# Tuning a helical minibinder against a bacterial DNA glycosylase

The target is a putative 3-methyladenine DNA glycosylase from Bacteria.

Target sequence: MKLKKTFYERLTVVVAKDLIGKFLVHKTNDKILVAEITETEAYAGFEDKASHASRGKTPRNEIMFGPAGFAYVYLIYGMYYCLNIVTEKEGYPAAVLIRGLDYPKSDGPGKLCRELKITKENHNGLDLTGNVLWVEDRGVKREVVALKRVGVDYAGECKNWLWRFKRNN

Starting binder sequence: QDPLAKLTLEQKLELLELVQELQDSGADYFEARAAVIAELERMGVPPKDRLNHFNYIIGKYVVRTPEDVRREQ

Predicted starting complex, target first:
């Protein structure tokens, strides 16, 4: 069952945890790719020094401030795309980073975007209730662990928040 | 550094129950923040620490059970 907007409008850490075991679906002209989400990270609020939004709204991060259930795709280091899903209510900057899929060569945020051919040009701002990129609940239940986020040592106390969620194999 | 180190087991279990209730009700960030910060205030957590405690608590307790909390004590 395709996830509705109300799924994404919830507290970001809850969405991030609940996305574990859900299935990312990517439809192209030629094929439909389906993969289980295995790792996520939450980023939310002005107080989250690990978030793009911590220094305020910019043209790059403005999608984070928009309605929930939209894709936020950005390029990092000039080489890697990262897929995020906007959460919570419009005006509050929040998103979940998809870090891993149960799919070949997809155990990292840049890797999965490369494998699925997700780019800023084609996917940034997409409505995830549409028919190009979406998430499905397929009745799979997984144990989930909460962990510190990766690469946020610069974020002060925020580095200790357990806002990374991973399928417990 | 565990932000919750100074809380009693009873206080941790109260916070866990609160987080589970907020999760089950579909609370948004502002509803969750208001509820959890009010409990931290009643527990004597200084104002300057409440926001960091709140954000740590919600990440941790959306995946914990009461048994997990007792074991970690």
């Amino acid at each position: 069952m395709k996830l509705k907007k109300t799924f994404y409008e919830r507290l970001t850490v809850v969405v991030a945890k609940d996305l574990i075991g859900k299935f990312l679906v990517h439809k192209t002209n030629d094929k439909i790719l389906v993969a289980e989400i295995t790792e996520t990270e939450a980023y939310a609020g002005f107080e989250d020094k690990a978030s793009h939004a911590s220094r305020g709204k910019t043209p790059r991060n403005e999608i984070m401030f928009g309605p929930a259930g939209f894709a936020y795709v950005y390029l990092i280091y000039g080489m890697y795309y990262c897929l995020n899903i906007v959460t919570e209510k419009e005006g509050y900057p929040a998103a979940v980073l998809i870090r891993g899929l149960d799919y070949p060569k997809s155990d990292g945020p840049g890797k999965l975007c490369r494998e699925l051919k997700i780019t800023k040009e084609n996917h940034n701002g997409l409505d995830l209730t549409g028919n190009v990129l979406w998430v499905e609940d397929r009745g799979v239940k997984r144990e989930v662990v909460a962990l510190k986020r990766v690469g946020v040592d610069y974020a002060g106390e925020c580095k200790n928040w357990l806002w990374r969620f991973k399928r417990n194999n | 550094q565990d932000p919750l180190a100074k809380l009693t087991l009873e206080q941790k279990l109260e916070l866990l129950e609160l987080v589970q209730e907020l999760q089950d009700s579909g609370a948004d960030y502002f509803e969750a923040r208001a509820a959890v910060i009010a409990e931290l205030e009643r527990m004597g957590v200084p104002p300057k620490d409440r926001l960091n405690h709140f954000n740590y608590i919600i990440g941790k307790y959306v995946v914990r059970t009461p048994e997990d909390v007792r074991r970690e004590q």

Everything below, structures and outcomes alike, was computed; no assay has tested any of it.

## 1. Ala27Leu + Asn55Tyr

The first mutant changed two binder positions. Ala27, in a loop, made only slight contact with the target's Leu11. Asn55, on the third helix, lay against the target's Trp161 and Trp163, and its backbone hydrogen-bonded to Trp163. With Ala27Leu + Asn55Tyr, this binder was predicted to grip the target far worse, so the starting design remained the baseline. Tyr55 kept the old contacts and added packing and a hydrogen bond to the target's Glu47, while Leu27 settled on nothing. The added contacts do not explain the loss, and the pair leaves open which mutation was responsible.

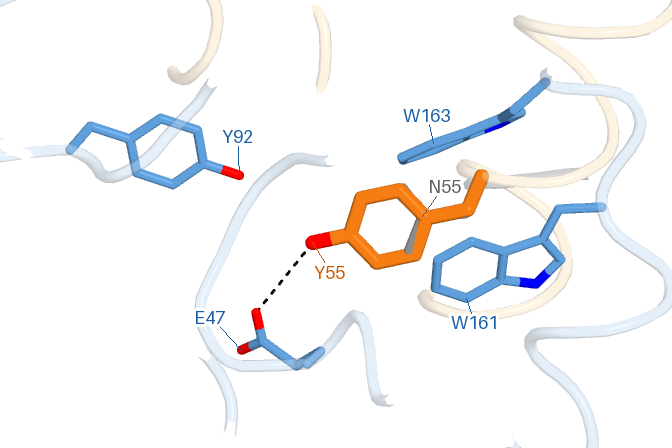
Close-up of Asn55Tyr, with the old side chain in gray, the new one in orange and the target's Glu47, Tyr92, Trp161 and Trp163 in blue. Each close-up shows one of several predicted models, with close polar atoms joined by dashes; the description keeps to bonds found in a majority of the models.

## 2. Val63Ala

Val63, near the end of the binder's third helix, packed against the target's Lys17, Val144, Ala146 and Phe165. This mutation trimmed it to alanine. Modeling suggested that, upon Val63Ala, the binder gained affinity for the target, and Ala63 was carried forward into the new baseline. The smaller side chain rested only on Lys17. Fewer contacts came with a better prediction, so the contact pattern does not account for the gain. Relief of tight packing is possible but unproven.

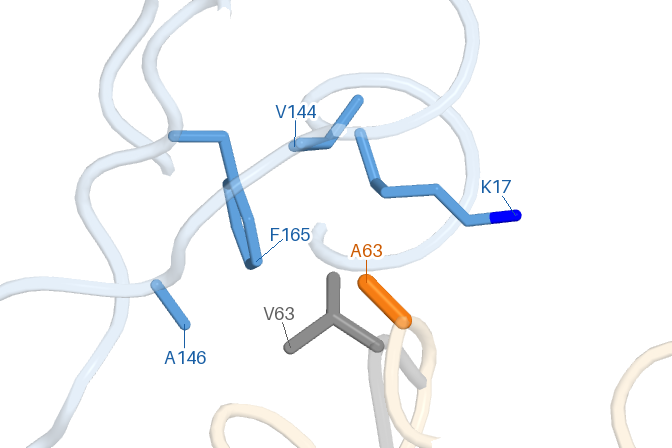
Close-up of Val63Ala, with the target's Lys17, Val144, Ala146 and Phe165.

## 3. Asn55Trp

Here Asn55, still set against the target's Trp161 and Trp163, was replaced alone by tryptophan. Upon Asn55Trp, the complex with the target was predicted to form less readily, and the baseline was kept. Trp55 touched both tryptophans and Glu47, and the backbone hydrogen bond to Trp163 survived. Elsewhere, the binder's Phe30 lost Tyr92, Leu51 lost Glu47 and Ala63 lost Lys17. A likely reason is that the much larger side chain disturbed its neighbors' packing.

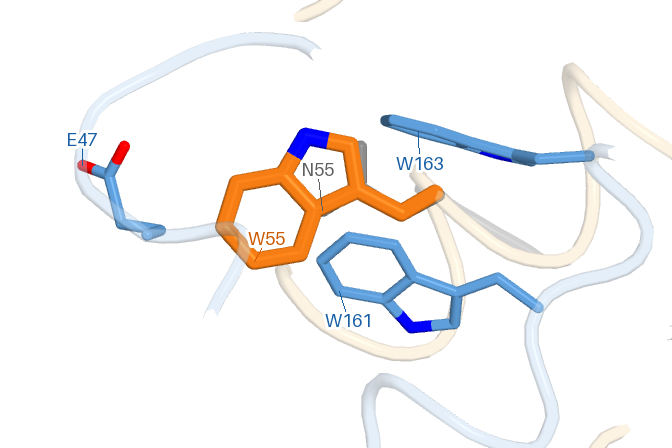
Close-up of Asn55Trp, with the target's Glu47, Trp161 and Trp163.

## 4. Ala32Phe + Tyr56Lys

Ala32, on the binder's second helix, made slight contact with the target's Leu11. Tyr56, on the third, packed against Trp161 and Leu162. Put simply, Ala32Phe + Tyr56Lys was predicted to make this binder stick to the target far less tightly, and neither mutation was kept. Phe32 packed against Leu11 and Val14. Lys56 formed a salt bridge with the target's Glu157 and stayed on Trp161, but lost Leu162. The binder's Phe30, Asn52 and Lys60 also lost packing, on Tyr92, Glu157 and Leu162 respectively. Losing the aromatic ring at 56 may have cost more than the new charge pair returned, though the two mutations were not separated.

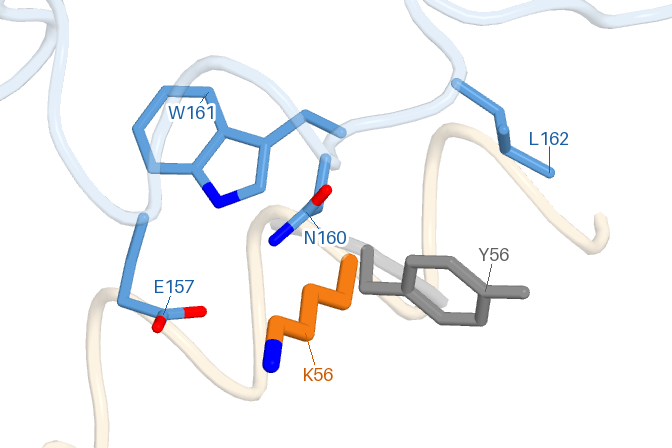
Close-up of Tyr56Lys, with the target's Glu157, Asn160, Trp161 and Leu162.

## 5. Leu51Tyr

Leu51, on the binder's third helix, packed against the target's Glu47. The mutation put a larger, more polar aromatic residue there. With Leu51Tyr, this binder was predicted to grip the target worse, so leucine stayed in the baseline. Tyr51 still packed against Glu47 and also reached Trp161. On contacts alone it should have been at least as good, so they do not explain the result.

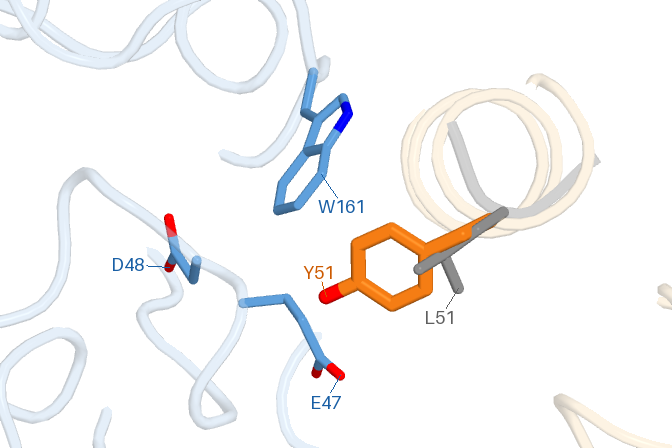
Close-up of Leu51Tyr, with the target's Glu47, Asp48 and Trp161.

## 6. Asp28Asn

Asp28, in the loop before the binder's second helix, formed a salt bridge with the target's Lys89. Asparagine is about the same size but carries no charge. Modeling suggested that, upon Asp28Asn, the binder roughly retained its affinity for the target, and the baseline was left alone. Asn28 lost the salt bridge and made only slight contact with Leu11. The charge pair probably contributed little overall, perhaps because both partners gave up water to form it.

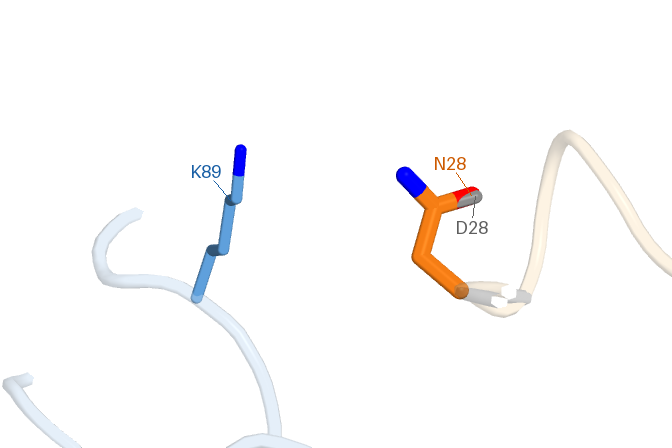
Close-up of Asp28Asn, with the target's Lys89.

## 7. Leu16Val + Arg64Met

Leu16, on the binder's first helix, had no steady contact with the target. Arg64, just past the third helix, only grazed Ala146. Upon Leu16Val + Arg64Met, the complex with the target was predicted to form more readily, and both mutations joined Ala63 in the baseline. Neither new side chain made steady contact. Nearby, the binder's Val62 gained packing on Val13, while Ala63 gained Phe165 and lost Lys17. Any benefit was therefore probably indirect, and the pair does not show which mutation supplied it.

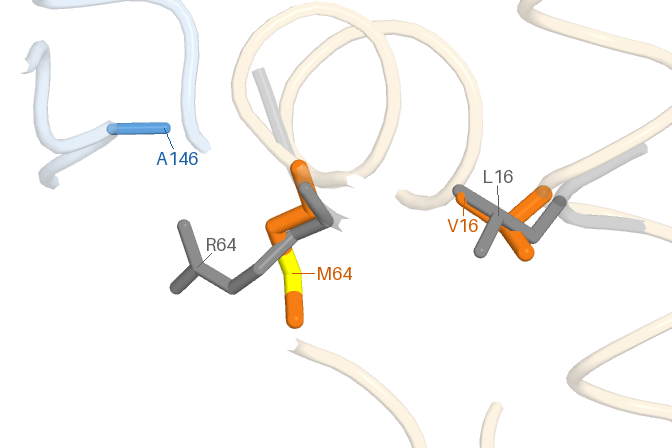
Close-up of Arg64Met and Leu16Val, with the target's Ala146.

## 8. Gln23Glu + Ala63Val

Gln23, on the binder's first helix, packed against the target's Val14 and hydrogen-bonded to Lys17. Ala63 now sat against Val144 and Phe165. Put simply, Gln23Glu + Ala63Val was predicted to make this binder stick to the target about as before, and the baseline did not change. Glu23 kept Val14 and formed a salt bridge with Lys17, but lay close to the like-charged Asp18. Val63 recovered Lys17 and Ala146 while keeping Val144 and Phe165. The binder's Tyr29 gained a hydrogen bond to Glu47, whereas Ile58 lost Leu11 and Val62 lost Val13. These gains and losses may roughly have canceled.

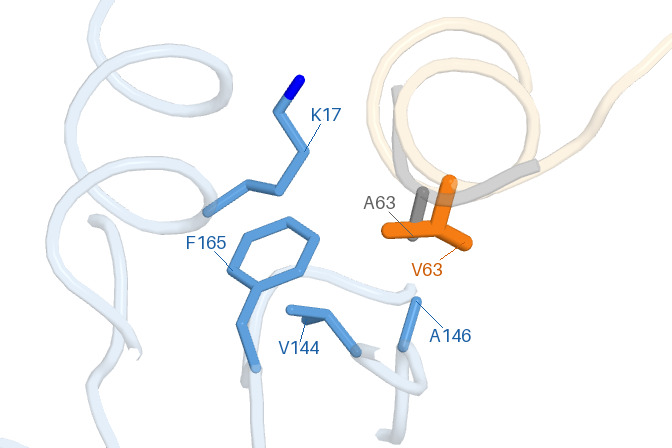
Close-up of Ala63Val, with the target's Lys17, Val144, Ala146 and Phe165.

## 9. Val16Tyr + Ala63Val

This mutant again placed valine at 63, where alanine touched the target's Val144 and Phe165, and changed Val16, which touched nothing on the target. With Val16Tyr + Ala63Val, this binder was predicted to grip the target worse, and both mutations were dropped. Val63 packed against Val144, Ala146 and Phe165, while Tyr16 made no steady contact and the binder's Val62 lost Val13. The bulky tyrosine may have upset the binder's own packing, but the pair cannot settle that.

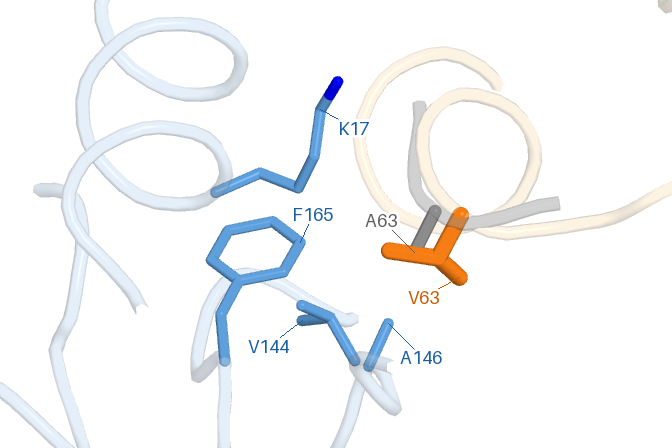
Close-up of Ala63Val in this mutant, with the target's Lys17, Val144, Ala146 and Phe165.

## 10. Glu17Arg

Glu17, on the binder's first helix, had no steady contact with the target. The mutation reversed its charge. Modeling suggested that, upon Glu17Arg, the binder kept about the same affinity for the target, and glutamate stayed in the baseline. Arg17 also touched nothing. With no target residue within reach, the charge at this position probably matters little to binding.

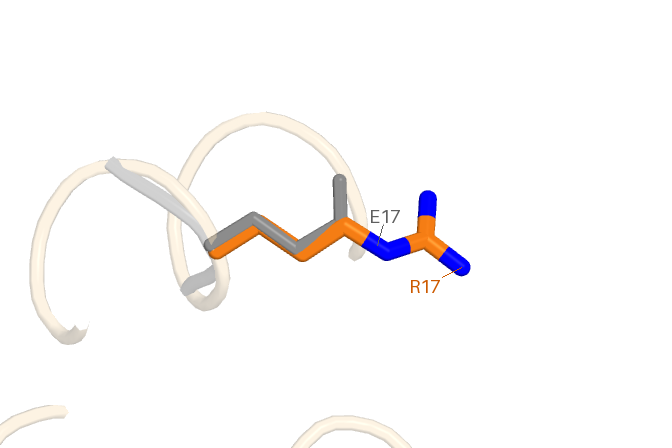
Close-up of Glu17Arg, where no target residue is close enough to be drawn.

## 11. Gln23Glu

This mutation took Gln23, with its packing on the target's Val14 and hydrogen bond to Lys17, and changed it alone. Upon Gln23Glu, the complex with the target was predicted to form about as readily, so the baseline stood. Glu23 exchanged the hydrogen bond for a salt bridge with Lys17, again near Asp18, and the binder's Ala63 lost Val144. Attraction to the lysine was probably offset by repulsion from the aspartate.

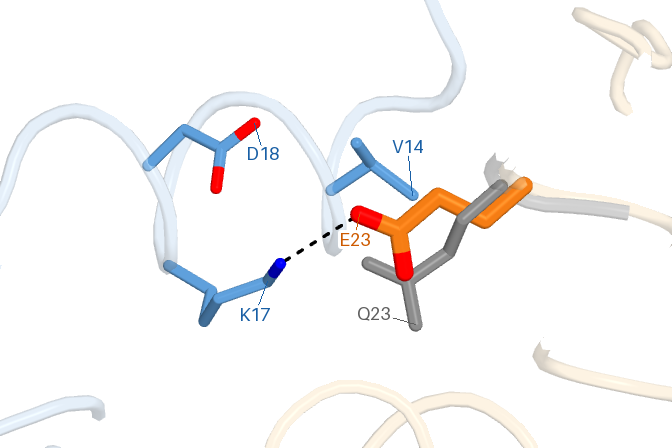
Close-up of Gln23Glu, with the target's Val14, Lys17 and Asp18.

## 12. Ile58Arg

Ile58, on the binder's third helix, packed against the target's Leu11 and Val13. The mutation introduced a long, charged side chain. Put simply, Ile58Arg was predicted to make this binder stick to the target far less tightly, and isoleucine was retained. Arg58 held on to Val13 and reached Trp163, but lost Leu11. The binder's Tyr29 gained a hydrogen bond to Glu47 and lost Leu11, while Phe30 lost Tyr92. Burying a positive charge against nonpolar residues is the likely cost.

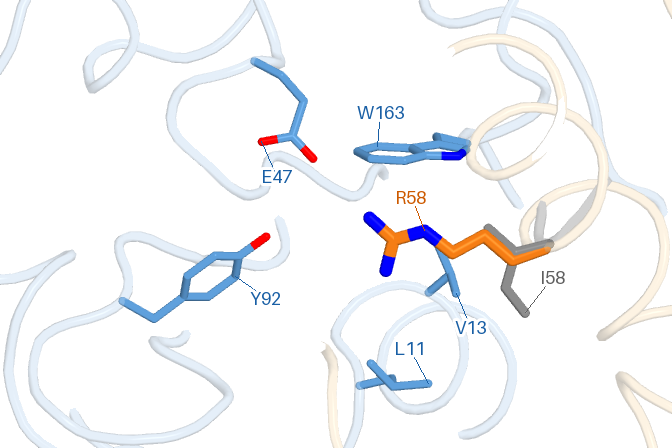
Close-up of Ile58Arg, with the target's Leu11, Val13, Glu47, Tyr92 and Trp163.

## 13. Ile58Leu

At the same position, Ile58 was next exchanged for leucine, a nonpolar residue of equal size, in place of the contacts with the target's Leu11 and Val13. With Ile58Leu, this binder was predicted to grip the target about the same, and the baseline kept its isoleucine. Leu58 packed against Val13 but no longer against Leu11. Similar size and greasiness probably made the two nearly interchangeable.

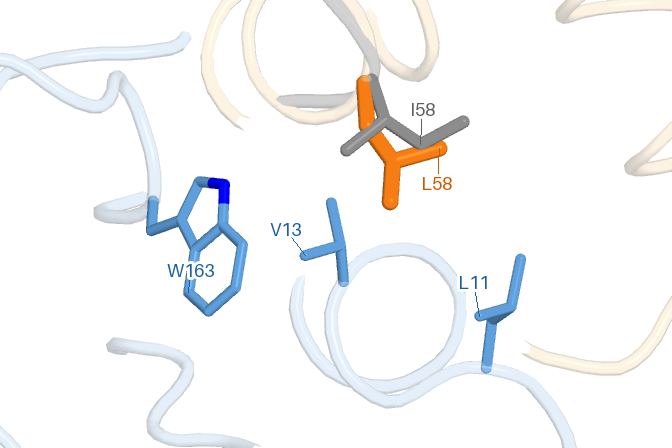
Close-up of Ile58Leu, with the target's Leu11, Val13 and Trp163.

## 14. Asp28Asn

This mutation returned to Asp28, now in a baseline where it made only slight contact with the target's Leu11 and Lys89. Modeling suggested that, upon Asp28Asn, the binder held roughly the same affinity for the target, and aspartate remained. Asn28 still touched Leu11 lightly and lost Lys89. With so little contact to begin with, removing the charge probably had little to disrupt.

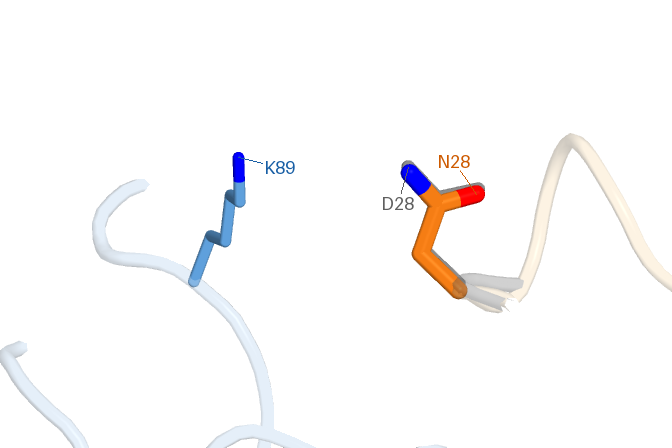
Close-up of Asp28Asn in the later baseline, with the target's Lys89.

## 15. Leu7Phe + Gln23Glu

Leu7, in a loop near the binder's start, had no steady contact with the target. Gln23 made its usual contacts with Val14 and Lys17. Upon Leu7Phe + Gln23Glu, the complex with the target was predicted to form about as readily, and the baseline was unchanged. Phe7 also touched nothing steadily. Glu23 again packed on Val14 and paired with Lys17 close to Asp18, and the binder's Ala63 lost Val144. The same balance of charges probably applied at 23.

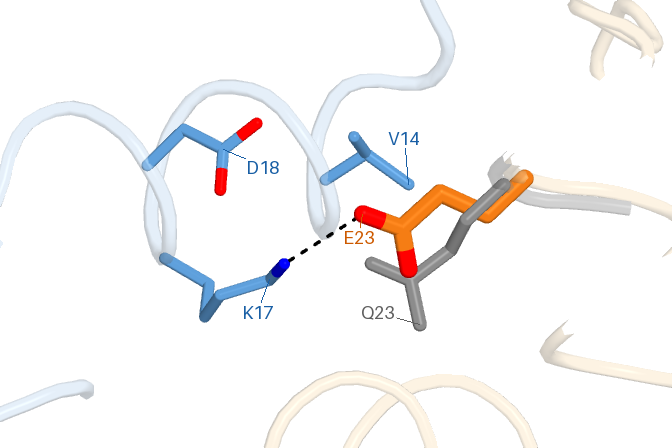
Close-up of Gln23Glu in this mutant, with the target's Val14, Lys17 and Asp18.

## 16. Tyr29Asn + Tyr56Asn

Two binder tyrosines were changed together: Tyr29, on the second helix, packed against the target's Leu11 and Tyr92, and Tyr56 packed against Trp161 and Leu162. Put simply, Tyr29Asn + Tyr56Asn was predicted to make this binder stick to the target far less tightly, and both tyrosines stayed. Asn29 still packed against Leu11 and Tyr92, but Asn56 only brushed Asn160 and Trp161. The binder's Phe30 lost Tyr92, and Ala63 lost Phe165. Small polar side chains probably replaced the aromatic surface poorly, though the shares of 29 and 56 are unknown.

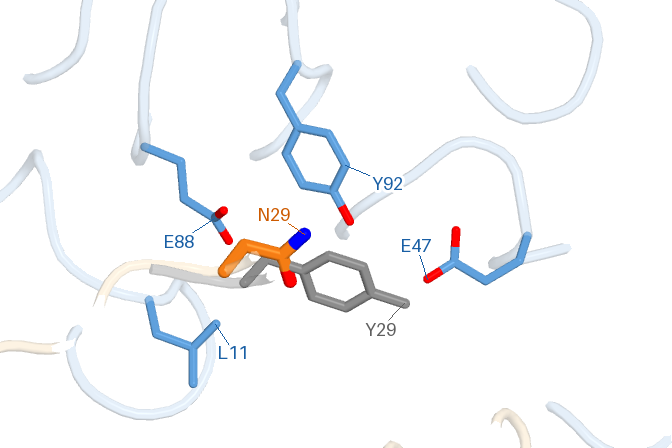
Close-up of Tyr29Asn, with the target's Leu11, Glu47, Glu88 and Tyr92.

## 17. Ala27Met + Ala63Leu

Ala27 touched the target's Leu11 lightly, and Ala63 packed against Val144 and Phe165. Both were enlarged here. With Ala27Met + Ala63Leu, this binder was predicted to grip the target far worse, so both alanines were kept. Met27 still only grazed Leu11. Leu63 packed against Lys17, Val144, Val145, Ala146 and Phe165, and the binder's Tyr29 gained a hydrogen bond to Glu47. Leucine may be too large for the space at 63, but Met27 could also have contributed.

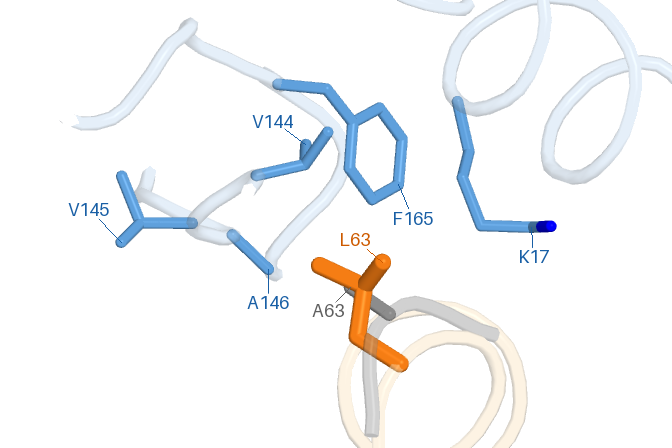
Close-up of Ala63Leu, with the target's Lys17, Val144, Val145, Ala146 and Phe165.

## 18. Lys60Glu

Lys60, on the binder's third helix, packed against the target's Leu162. The mutation reversed its charge. Modeling suggested that, upon Lys60Glu, the binder lost much of its affinity for the target, and lysine was kept. Glu60 still packed against Leu162, and the binder's Tyr56 gained Asn160, but Ile58 lost Val13 and Ala63 lost Phe165. The charge reversal is the likely cause, although no direct charged partner was seen for either residue.

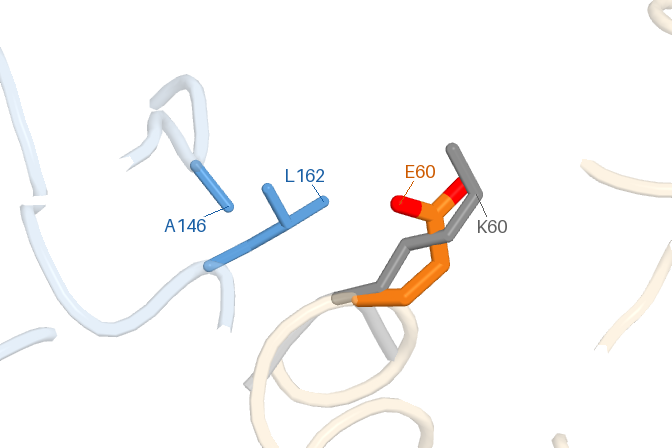
Close-up of Lys60Glu, with the target's Ala146 and Leu162.

## The final design

The best design overall was the mutant from the seventh trial, carrying Val63Ala, Leu16Val and Arg64Met. It was predicted to bind far better than the starting design.

Final binder sequence: QDPLAKLTLEQKLELVELVQELQDSGADYFEARAAVIAELERMGVPPKDRLNHFNYIIGKYVAMTPEDVRREQ

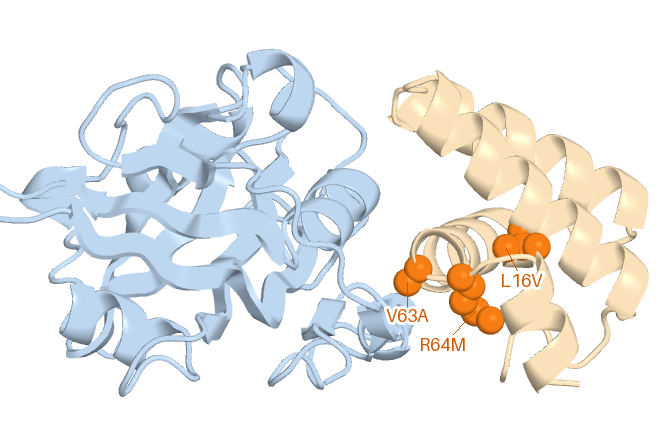
The whole final complex, with the target in pale blue, the binder in pale orange and the side chains that differ from the start as orange spheres.

## What this target wants from a binder

The predictions favor a third helix that carries most of the interface. At 58 they favor a nonpolar side chain against the target's Leu11 and Val13: isoleucine and leucine did about equally well, and arginine did far worse. At 60 they favor lysine over glutamate. At 51 they favor leucine over tyrosine, and at 55 asparagine over tryptophan; tyrosine at 55 also fared badly, but only alongside Ala27Leu.

Tyrosine at 56 looks valuable against Trp161 and Leu162, since both mutants lacking it were far worse, though each carried a second mutation. Tyr29 was tested only in one of those pairs, so its own weight is unknown.

At 63, alanine improved on valine in the starting design. Later, valine paired with other mutations came out level once and worse once, and leucine, paired with Ala27Met, was far worse. Small is the safer choice there, and added contact is no guarantee of better binding.

Charge is tolerated at the edges. Gln23 and glutamate performed alike near Lys17 and Asp18, as did Asp28 and asparagine near Lys89, and position 17 accepted either charge. Leu16Val and Arg64Met helped as a pair, with their separate effects unresolved. The predictions advise against putting a charge at 58, reversing the one at 60, or trading away the aromatic ring at 56.